# Reshaping a minibinder for an ATP synthase subunit

The target is an ATP synthase F1 delta/epsilon subunit N-terminal domain-containing protein from the Microgenomates group: MNMTDELLTVEISSPDKQIWHGTAESVSSENSAGVFDILPFHANFITIIEDKPIKIKTLDKTEEFKFANSILYVSLNKVLIYTL

The starting binder has 94 residues: ERRARAYPGAISFRVRTPGGEEVEFYPKREGGNYLETLLAELRRLKRLLERFLAAAERSENPARRRDLVRMLRRLIDIVDDAMPAVAALRAAEQ

Folding the sequences together gives this model.
């Protein structure tokens, strides 16, 4: 069984530092249209997340972050989250 | 294509960039005309991206500044490509 075949690479950054980096089975949050889940091989996606939890499910645990304003971008199994 | 779905019944709008990427946007389903709602959300997204770009340009770490500015400008380009496409669809529905 190939455990790394369906993992996301996730990075959370601000202009001054990298806040978090790792791999994940999924990333979940909520935008103005509602809740969403990002799994590996998700279509390219850009959205705004304002004051909602961002949950990153790793192989070991679920990490949770919350920012007043952030932009989430998904491309090719990479999830990039930018905040101020 | 069918390997990952955020949730069933989601309404999305896909735009192909000049580089051949397709990017999804999820407009609000309420508030009347969803194409007008999508245009408003794209304008809001662009304004936020420009704020992040200005902040990134002030970063004192040259490598981080370069990487963030490059990516943020690419995202602004994607949004700029999406807006005329949505506007054209809105005009065609009238």
């Amino acid at each position: 069984m190939n455990m790394t075949d369906e993992l996301l690479t996730v990075e959370i950054s601000s202009p001054d530092k990298q806040i978090w980096h790792g791999t994940a089975e999924s990333v979940s949050s909520e935008n103005s249209a509602g809740v969403f889940d990002i799994l590996p091989f998700h279509a390219n996606f850009i959205t705004i997340i304002e004051d909602k939890p961002i949950k990153i499910k790793t192989l070991d645990k679920t990490e949770e972050f919350k920012f007043a304003n952030s932009i989430l971008y998904v491309s090719l199994n990479k999830v990039l989250i930018y905040t101020l | 294509e069918r390997r990952a779905r955020a949730y069933p019944g989601a309404i999305s709008f896909r735009v192909r960039t000049p580089g051949g990427e397709e990017v999804e946007f999820y407009p609000k389903r309420e508030g009347g005309n969803y194409l007008e709602t999508l245009l408003a959300e794209l304008r809001r997204l662009k304004r936020l991206l420009e704020r992040f770009l200005a902040a990134a340009e002030r970063s004192e770490n040259p490598a981080r500044r370069r990487d963030l500015v490059r990516m943020l400008r690419r995202l602004i380009d994607i949004v700029d490509d999406a807006m005329p496409a949505v506007a054209a669809l809105r005009a065609a529905e009238q």

The site lies mostly on the target's strands. A binder strand pairs with the target's backbone at Asn44, while two binder helices cover a largely hydrophobic face that includes Ile46, Ile48, Ile71, Tyr73 and Tyr82.

All structures and outcomes here are computed, not measured. Each trial makes replacements in the best design so far, the incumbent, and is compared with it.

## R3N/I78P

We begin with the binder's Arg3, a loop residue with no steady contact, and Ile78, which rests on target Ile46 from the second helix. For binding, the pair is predicted to be detrimental. Asn3 only grazes the target, Pro78 loses Ile46, and the binder's strand sheds some packing. R3N has not been tested alone, but proline is the natural suspect because it disrupts helical hydrogen bonding.

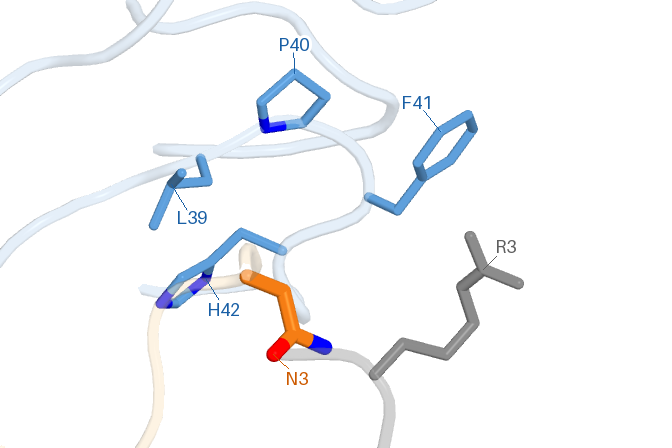
R3N near target Phe41 and His42, with the old binder laid onto the new pose; old side chains are gray, new ones orange and target residues blue. The close-ups each come from a single predicted structure, whose polar contacts are dashed; a bond that most other predictions lack is treated as absent in the text.

## R3A/E24K/F52D/R64Y

Besides Arg3, this changes the binder's Glu24, paired with target Asn44; Phe52, seated against target Ile71, Tyr82 and Leu84; and Arg64, hydrogen-bonded to the target's Ser14 backbone. The variant likely ranks far below the incumbent. No reliable pose emerges. Aspartate at 52 is a plausible cause, since burying a charge among hydrophobic side chains is costly.

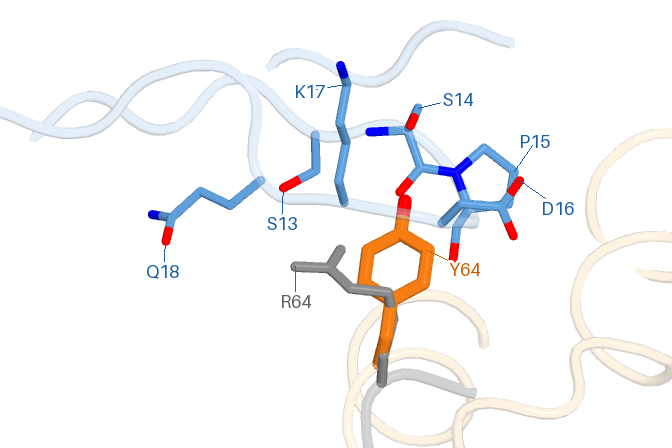
R64Y beside target Ser13 through Gln18, with the variant laid onto the earlier design's pose.

## E24K/L45M

Binder Glu24 pairs with the target's strand, and Leu45, in the first helix, touches target Ile46, Ile48 and Ile71. Predicted affinity stays about the same. Lys24 keeps the Asn44 bond, which runs through the backbone and so can survive a charge reversal. Met45 trades Ile71 for Thr47, apparently an even exchange.

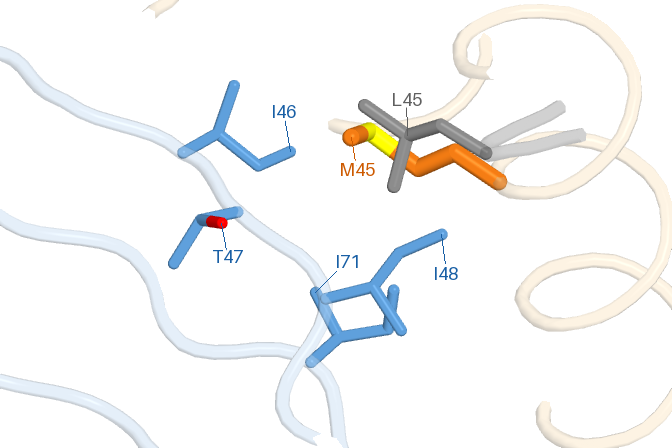
L45M with target Ile46, Thr47, Ile48 and Ile71.

## Y7M/R74S

The binder's Tyr7 lies against target Val35 and Phe36, while Arg74 just brushes target Tyr73. The modelled interaction roughly matches the incumbent's. Met7 keeps both partners, suggesting that an aromatic ring is dispensable here. Ser74 gives up a contact that was already marginal.

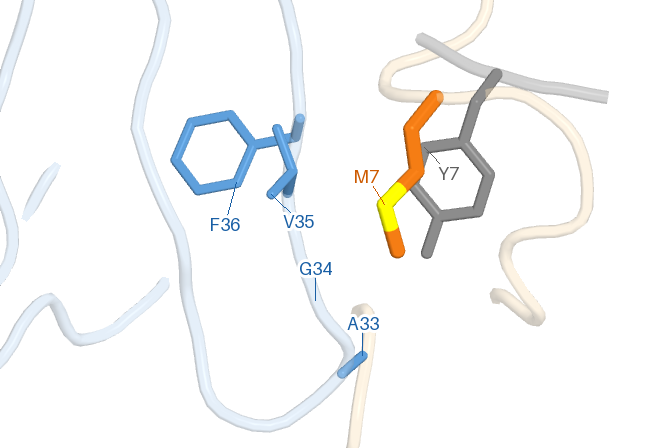
Y7M beside target Ala33 through Phe36.

## R3N/A4I/E24V/K28G

Binder Arg3 is free, Ala4 grazes target His42, Glu24 pairs with target Asn44, and Lys28 leans on target Ser32. Predicted recognition is intact. Asn3 bonds to the target's Pro40 backbone and Ile4 settles on His42, but Gly28 lets the Ser32 contact fade. Val24 preserves the strand pairing. Small gains and losses may cancel.

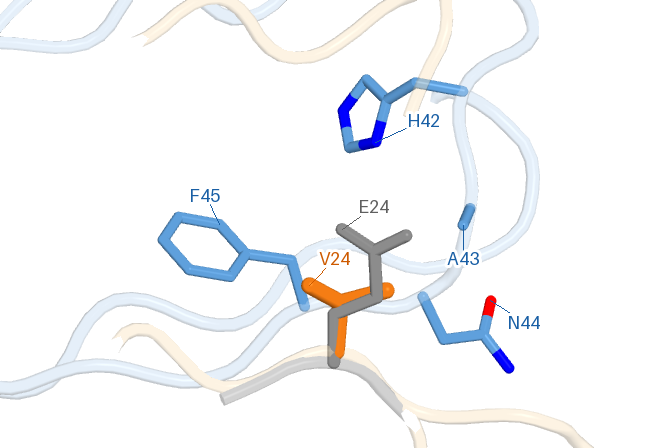
E24V alongside target His42 through Phe45.

## Y26Q/L45V

The binder's loop residue Tyr26 rests on target Phe45, and its Leu45 spans target Ile46, Ile48 and Ile71. Together, the replacements make a better predicted binder, which becomes the incumbent. Gln26 retains Phe45 and hydrogen-bonds to Asn31, while Val45 touches only Ile48. Binder Glu24 adds a backbone bond to target Ile46, and Phe25 packs there too. Smaller side chains may let the strands close up, although those gains also appeared with Y7M/R74S without a benefit.

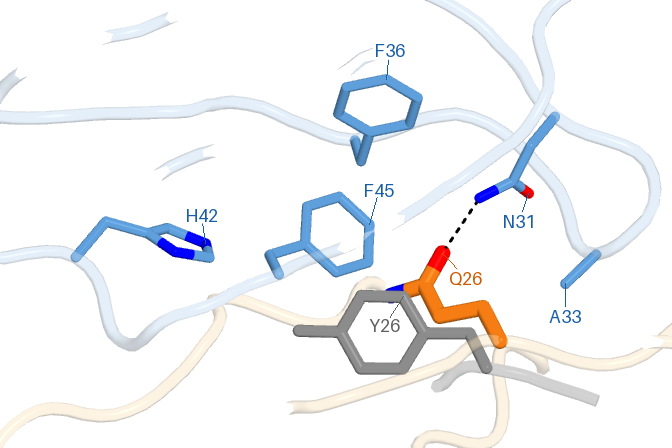
Y26Q with target Asn31, Ala33 and Phe45.

## R2Y/P27L

In the incumbent, Arg2 lies on target Phe41, and Pro27 skims target Ser32 and Ala33. This pair is predicted to harm binding. Tyr2 finds no steady partner, and Leu27 only brushes Ala33. Losing the Phe41 contact could matter, as could losing proline's restraint on the loop.

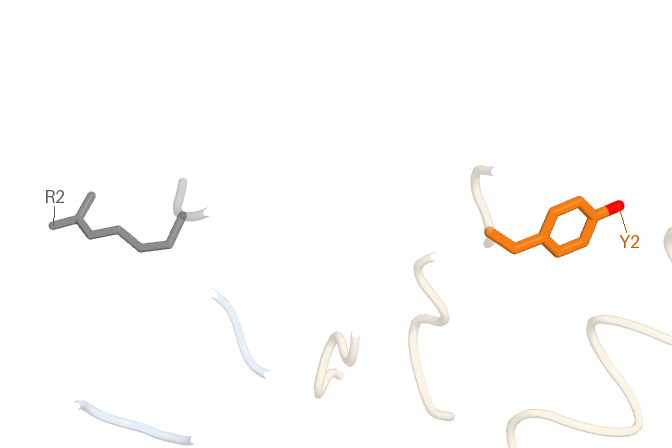
R2Y, with the old binder laid onto the new pose and no target residue close enough to draw.

## R2W/F25Y/R29L/F52S

Binder Arg2 touches target Phe41, Phe25 touches target Ile46, Arg29 grazes target Ser32 and Ala33, and Phe52 fills the patch around target Tyr82. The variant likely falls far below the incumbent. Its pose cannot be placed with confidence. Serine probably leaves that patch unfilled, echoing the aspartate variant, though neither trial isolates position 52.

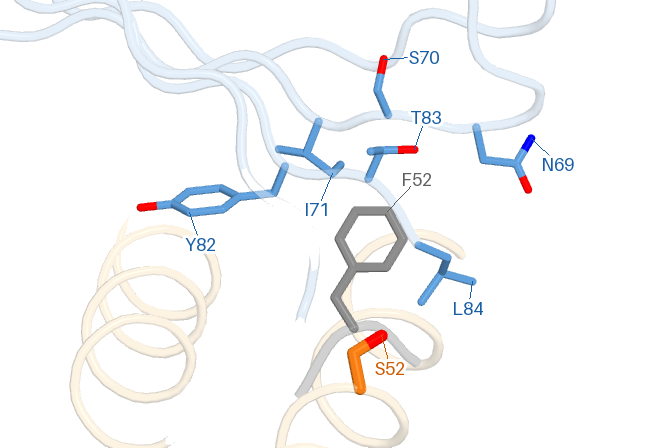
F52S near target Ile71, Tyr82 and Leu84, with the variant laid onto the earlier design's pose.

## F52L/R64L

We return to the binder's Phe52, on that same patch, and Arg64, which bonds to the backbone of target Ser14, Pro15 and Lys17. Predicted affinity goes up, and both replacements are carried forward. Leu52 keeps Ile71, Tyr82, Thr83 and Leu84, while its binder neighbours Leu48 and Arg51 gain target Ser70 and Leu84, respectively. Leu64 forfeits the hydrogen bonds but still lies against Asp16 and Lys17. A more compact hydrophobe at 52 may seat the helix better, though the credit belongs to the pair.

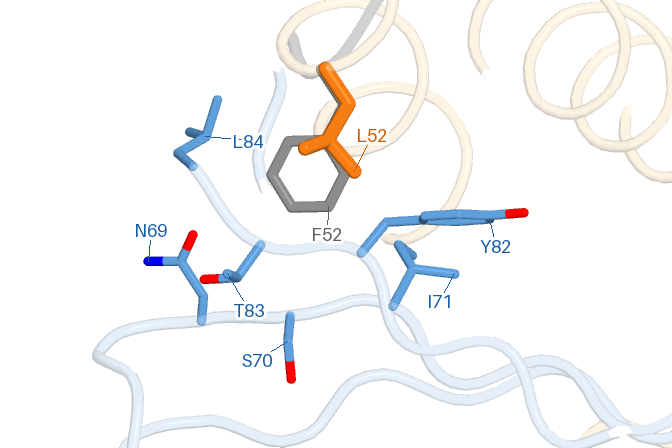
F52L with target Ile71, Tyr82, Thr83 and Leu84.

## D67R/M71E/L75I

Along the binder's second helix, Asp67 has no steady partner, Met71 covers target Tyr73, Leu80 and Tyr82, and Leu75 touches both tyrosines. The computed interaction is about as strong as the incumbent's. Arg67 forms a salt bridge with target Glu11 and a hydrogen bond to Gln18, Glu71 loses most of methionine's packing, and Ile75 holds both rings. New polar contacts evidently do not guarantee a net gain.

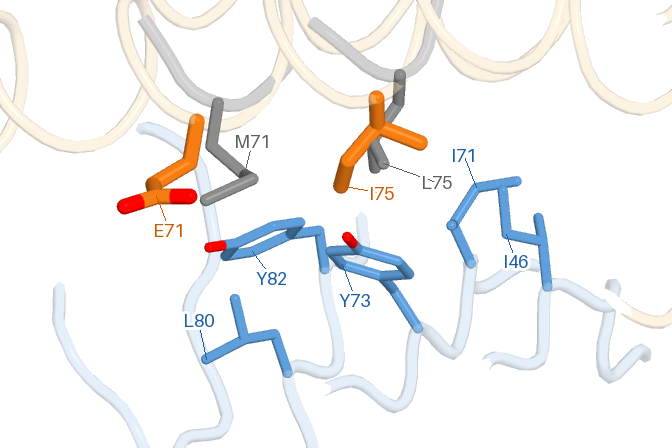
L75I and M71E with target Tyr73, Leu80 and Tyr82.

## A4I/A6V/E41Y/M71E

Binder Ala4 has no steady contact, Ala6 grazes target Asp37, Glu41 grazes target Ser32, Thr47 and Ile48, and Met71 lies over target Tyr73, Leu80 and Tyr82. Predicted recognition is better, so this is our new incumbent. Yet Ile4 and Val6 have no steady partners, and Tyr41 and Glu71 make only glancing contact. Binder Glu21 gains target Asn44 while Gln26 loosens. The contacts do not explain the gain, although isoleucine and valine suit the binder strand they occupy.

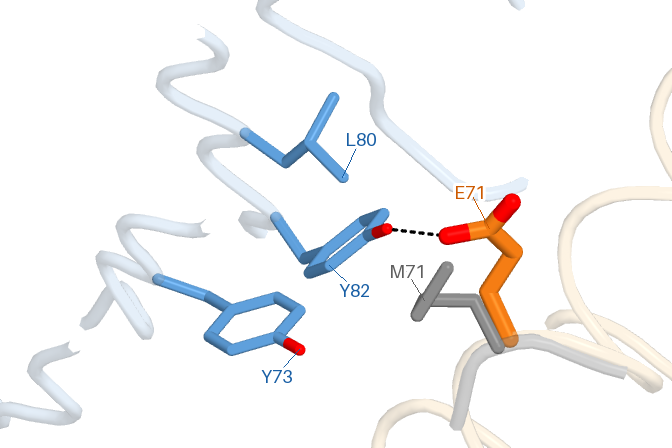
M71E with target Tyr73, Leu80 and Tyr82.

## Y41W/L75D

The binder's Tyr41 skims target Ile46, Thr47 and Ile48, and Leu75 sits on target Tyr73 and Tyr82. The result is a far poorer predicted binder. Trp41 does pack against Thr47 and Ile48, but Asp75 scarcely reaches the tyrosines. Since isoleucine was tolerated at 75, the likely problem is a short, charged side chain on a hydrophobic surface.

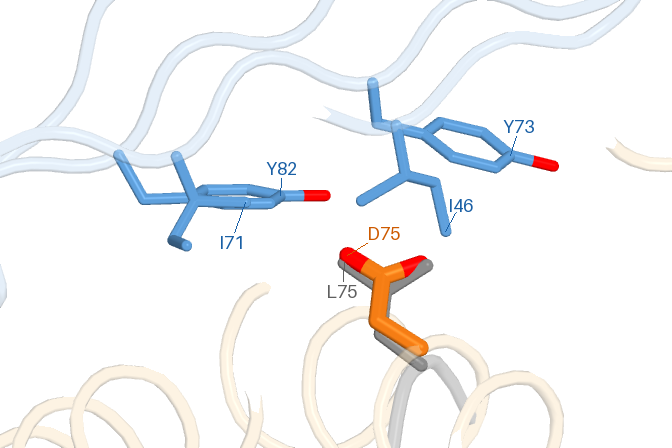
L75D with target Ile46, Ile71, Tyr73 and Tyr82.

## E24F/L64Y/R74M

Binder Glu24 pairs with target Asn44 and Ile46, Leu64 touches target Asp16 and Lys17, and Arg74 hydrogen-bonds to target Tyr73. The predicted effect on binding is neutral. Phe24 keeps the pairing and adds packing, Tyr64 bonds to the target's backbone around Lys17, and Met74 lies on Tyr73. Losses elsewhere, including binder Leu52's contact with target Ile71, may offset this. Tyrosine can evidently fit at 64, which strengthens our earlier suspicion of F52D.

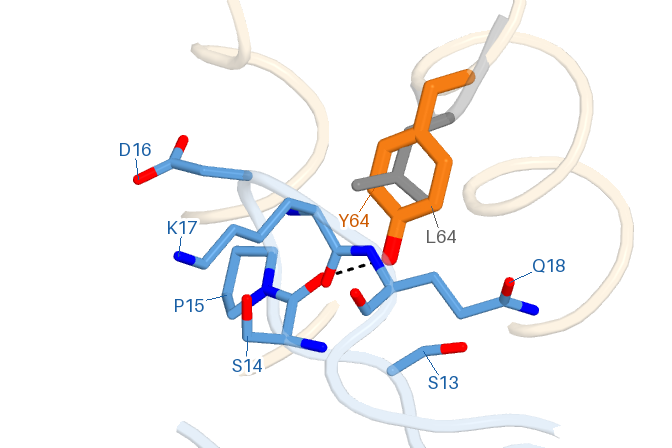
L64Y beside target Ser13 through Gln18.

## Q26Y/P27A

The binder's Gln26 now only brushes target Asn31, Ala33 and Phe45, while Pro27 skims target Ser32 and Ala33. This variant likely ranks below the incumbent. Tyr26 regains Phe45 and Ala27 remains peripheral, but binder Glu21 loses its packing on target Asn44. Both variants lacking Pro27 fare worse, consistent with a role in shaping the loop, though neither changes it alone.

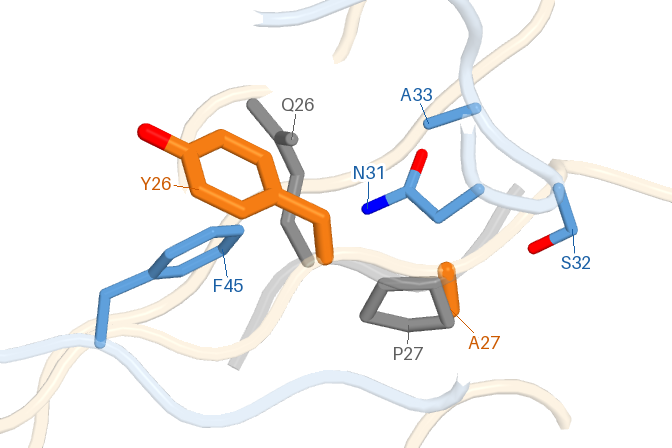
Q26Y and P27A with target Asn31, Ser32, Ala33 and Phe45.

## V23G/L48V/L52Y/I78Y

Binder Val23 packs along target Asn44 to Ile46, Leu48 along target Asn69 to Ile71, and Leu52 in the Tyr82 patch; Ile78 grazes target Ile46. Predicted affinity drops sharply. The pose shifts: Gly23 loses contact, Val48 moves to target Ile48 and Ile71, and Tyr78 meets Tyr73. Tyr52 keeps its patch and adds bonds to the Asn69 and Ser70 backbone, to no overall benefit. Glycine may weaken the binder's strand, but the causes cannot be separated.

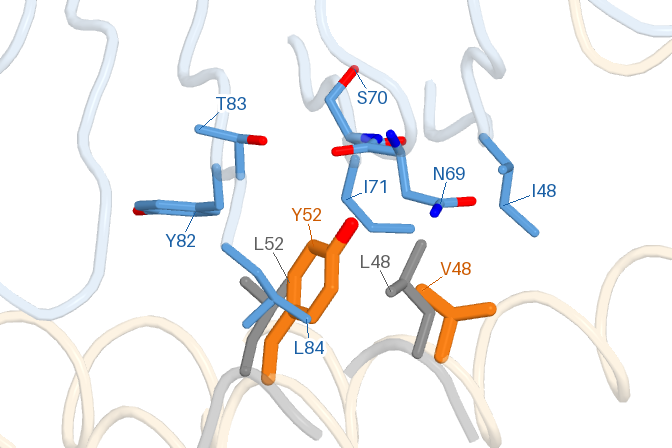
L52Y and L48V with target Ile48, Ile71, Tyr82 and Leu84.

## G9N/R74H/D81Q

The binder's Gly9 and Asp81 have no steady partners, and Arg74 hydrogen-bonds to target Tyr73. The modelled interaction is stronger than the incumbent's, and all three replacements stay. His74 keeps the hydrogen bond and also packs against the tyrosine, while Asn9 merely brushes Ala33 and Gln81 remains free. Histidine's combination of a ring and polar atoms offers a plausible, unisolated explanation.

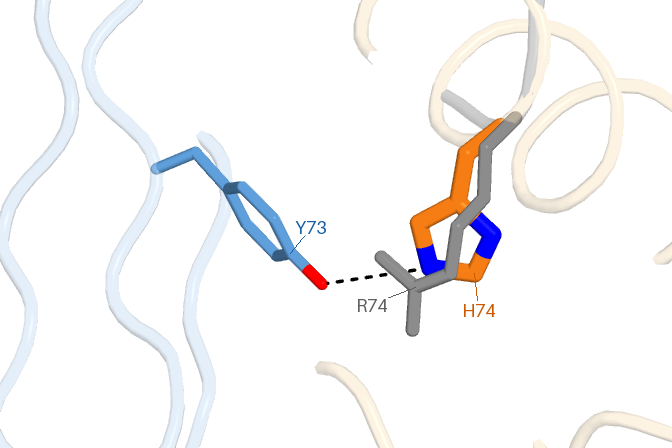
R74H with target Tyr73.

## What this target wants

That last variant is the best overall, predicted to bind far better than the start. It carries A4I/A6V/G9N/Y26Q/E41Y/L45V/F52L/R64L/M71E/R74H/D81Q.

Its sequence is: ERRIRVYPNAISFRVRTPGGEEVEFQPKREGGNYLETLLAYLRRVKRLLERLLAAAERSENPALRRDLVRELRHLIDIVDQAMPAVAALRAAEQ

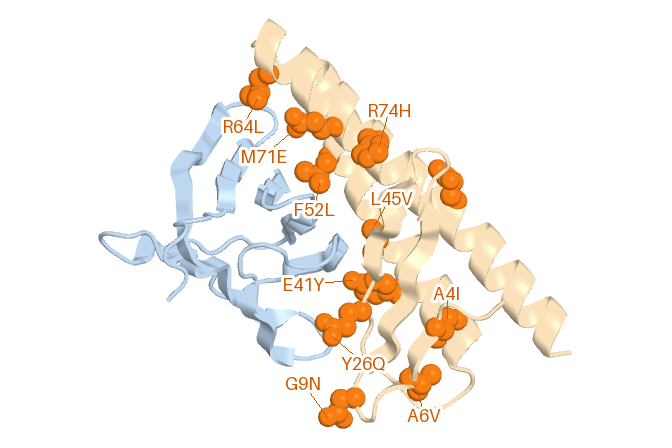
The final complex, with the target pale blue, the binder pale orange and side chains that differ from the start as orange spheres.

The predictions favor a hydrophobic centre. Binder Leu52 covers target Ile71, Tyr82 and Leu84, and leucine or isoleucine at 75 covers Tyr73 and Tyr82. Binder Val45, Leu48 and Leu49 extend this packing over target Ile48 and Ile71, while Leu68 and Leu72 support it at Tyr82.

They also favor an intact strand pairing with target Asn44 and Ile46. Binder position 24 accepts varied side chains because its backbone makes the bonds, flanked by hydrophobic Val23 and Phe25. Around the edge, the best design uses polar partners: binder Gln26 with target Asn31, Arg44 with Glu50, Glu71 with Tyr82, and His74 with Tyr73. Position 64 can do without its hydrogen bonds.

The predictions argue against aspartate or serine at binder position 52, aspartate at 75, glycine at 23, proline at 78 and removal of Pro27. Each warning is an inference from replacements made together. Across these models, preserving the hydrophobic centre and the paired strand appears to matter more than adding contacts at the edge.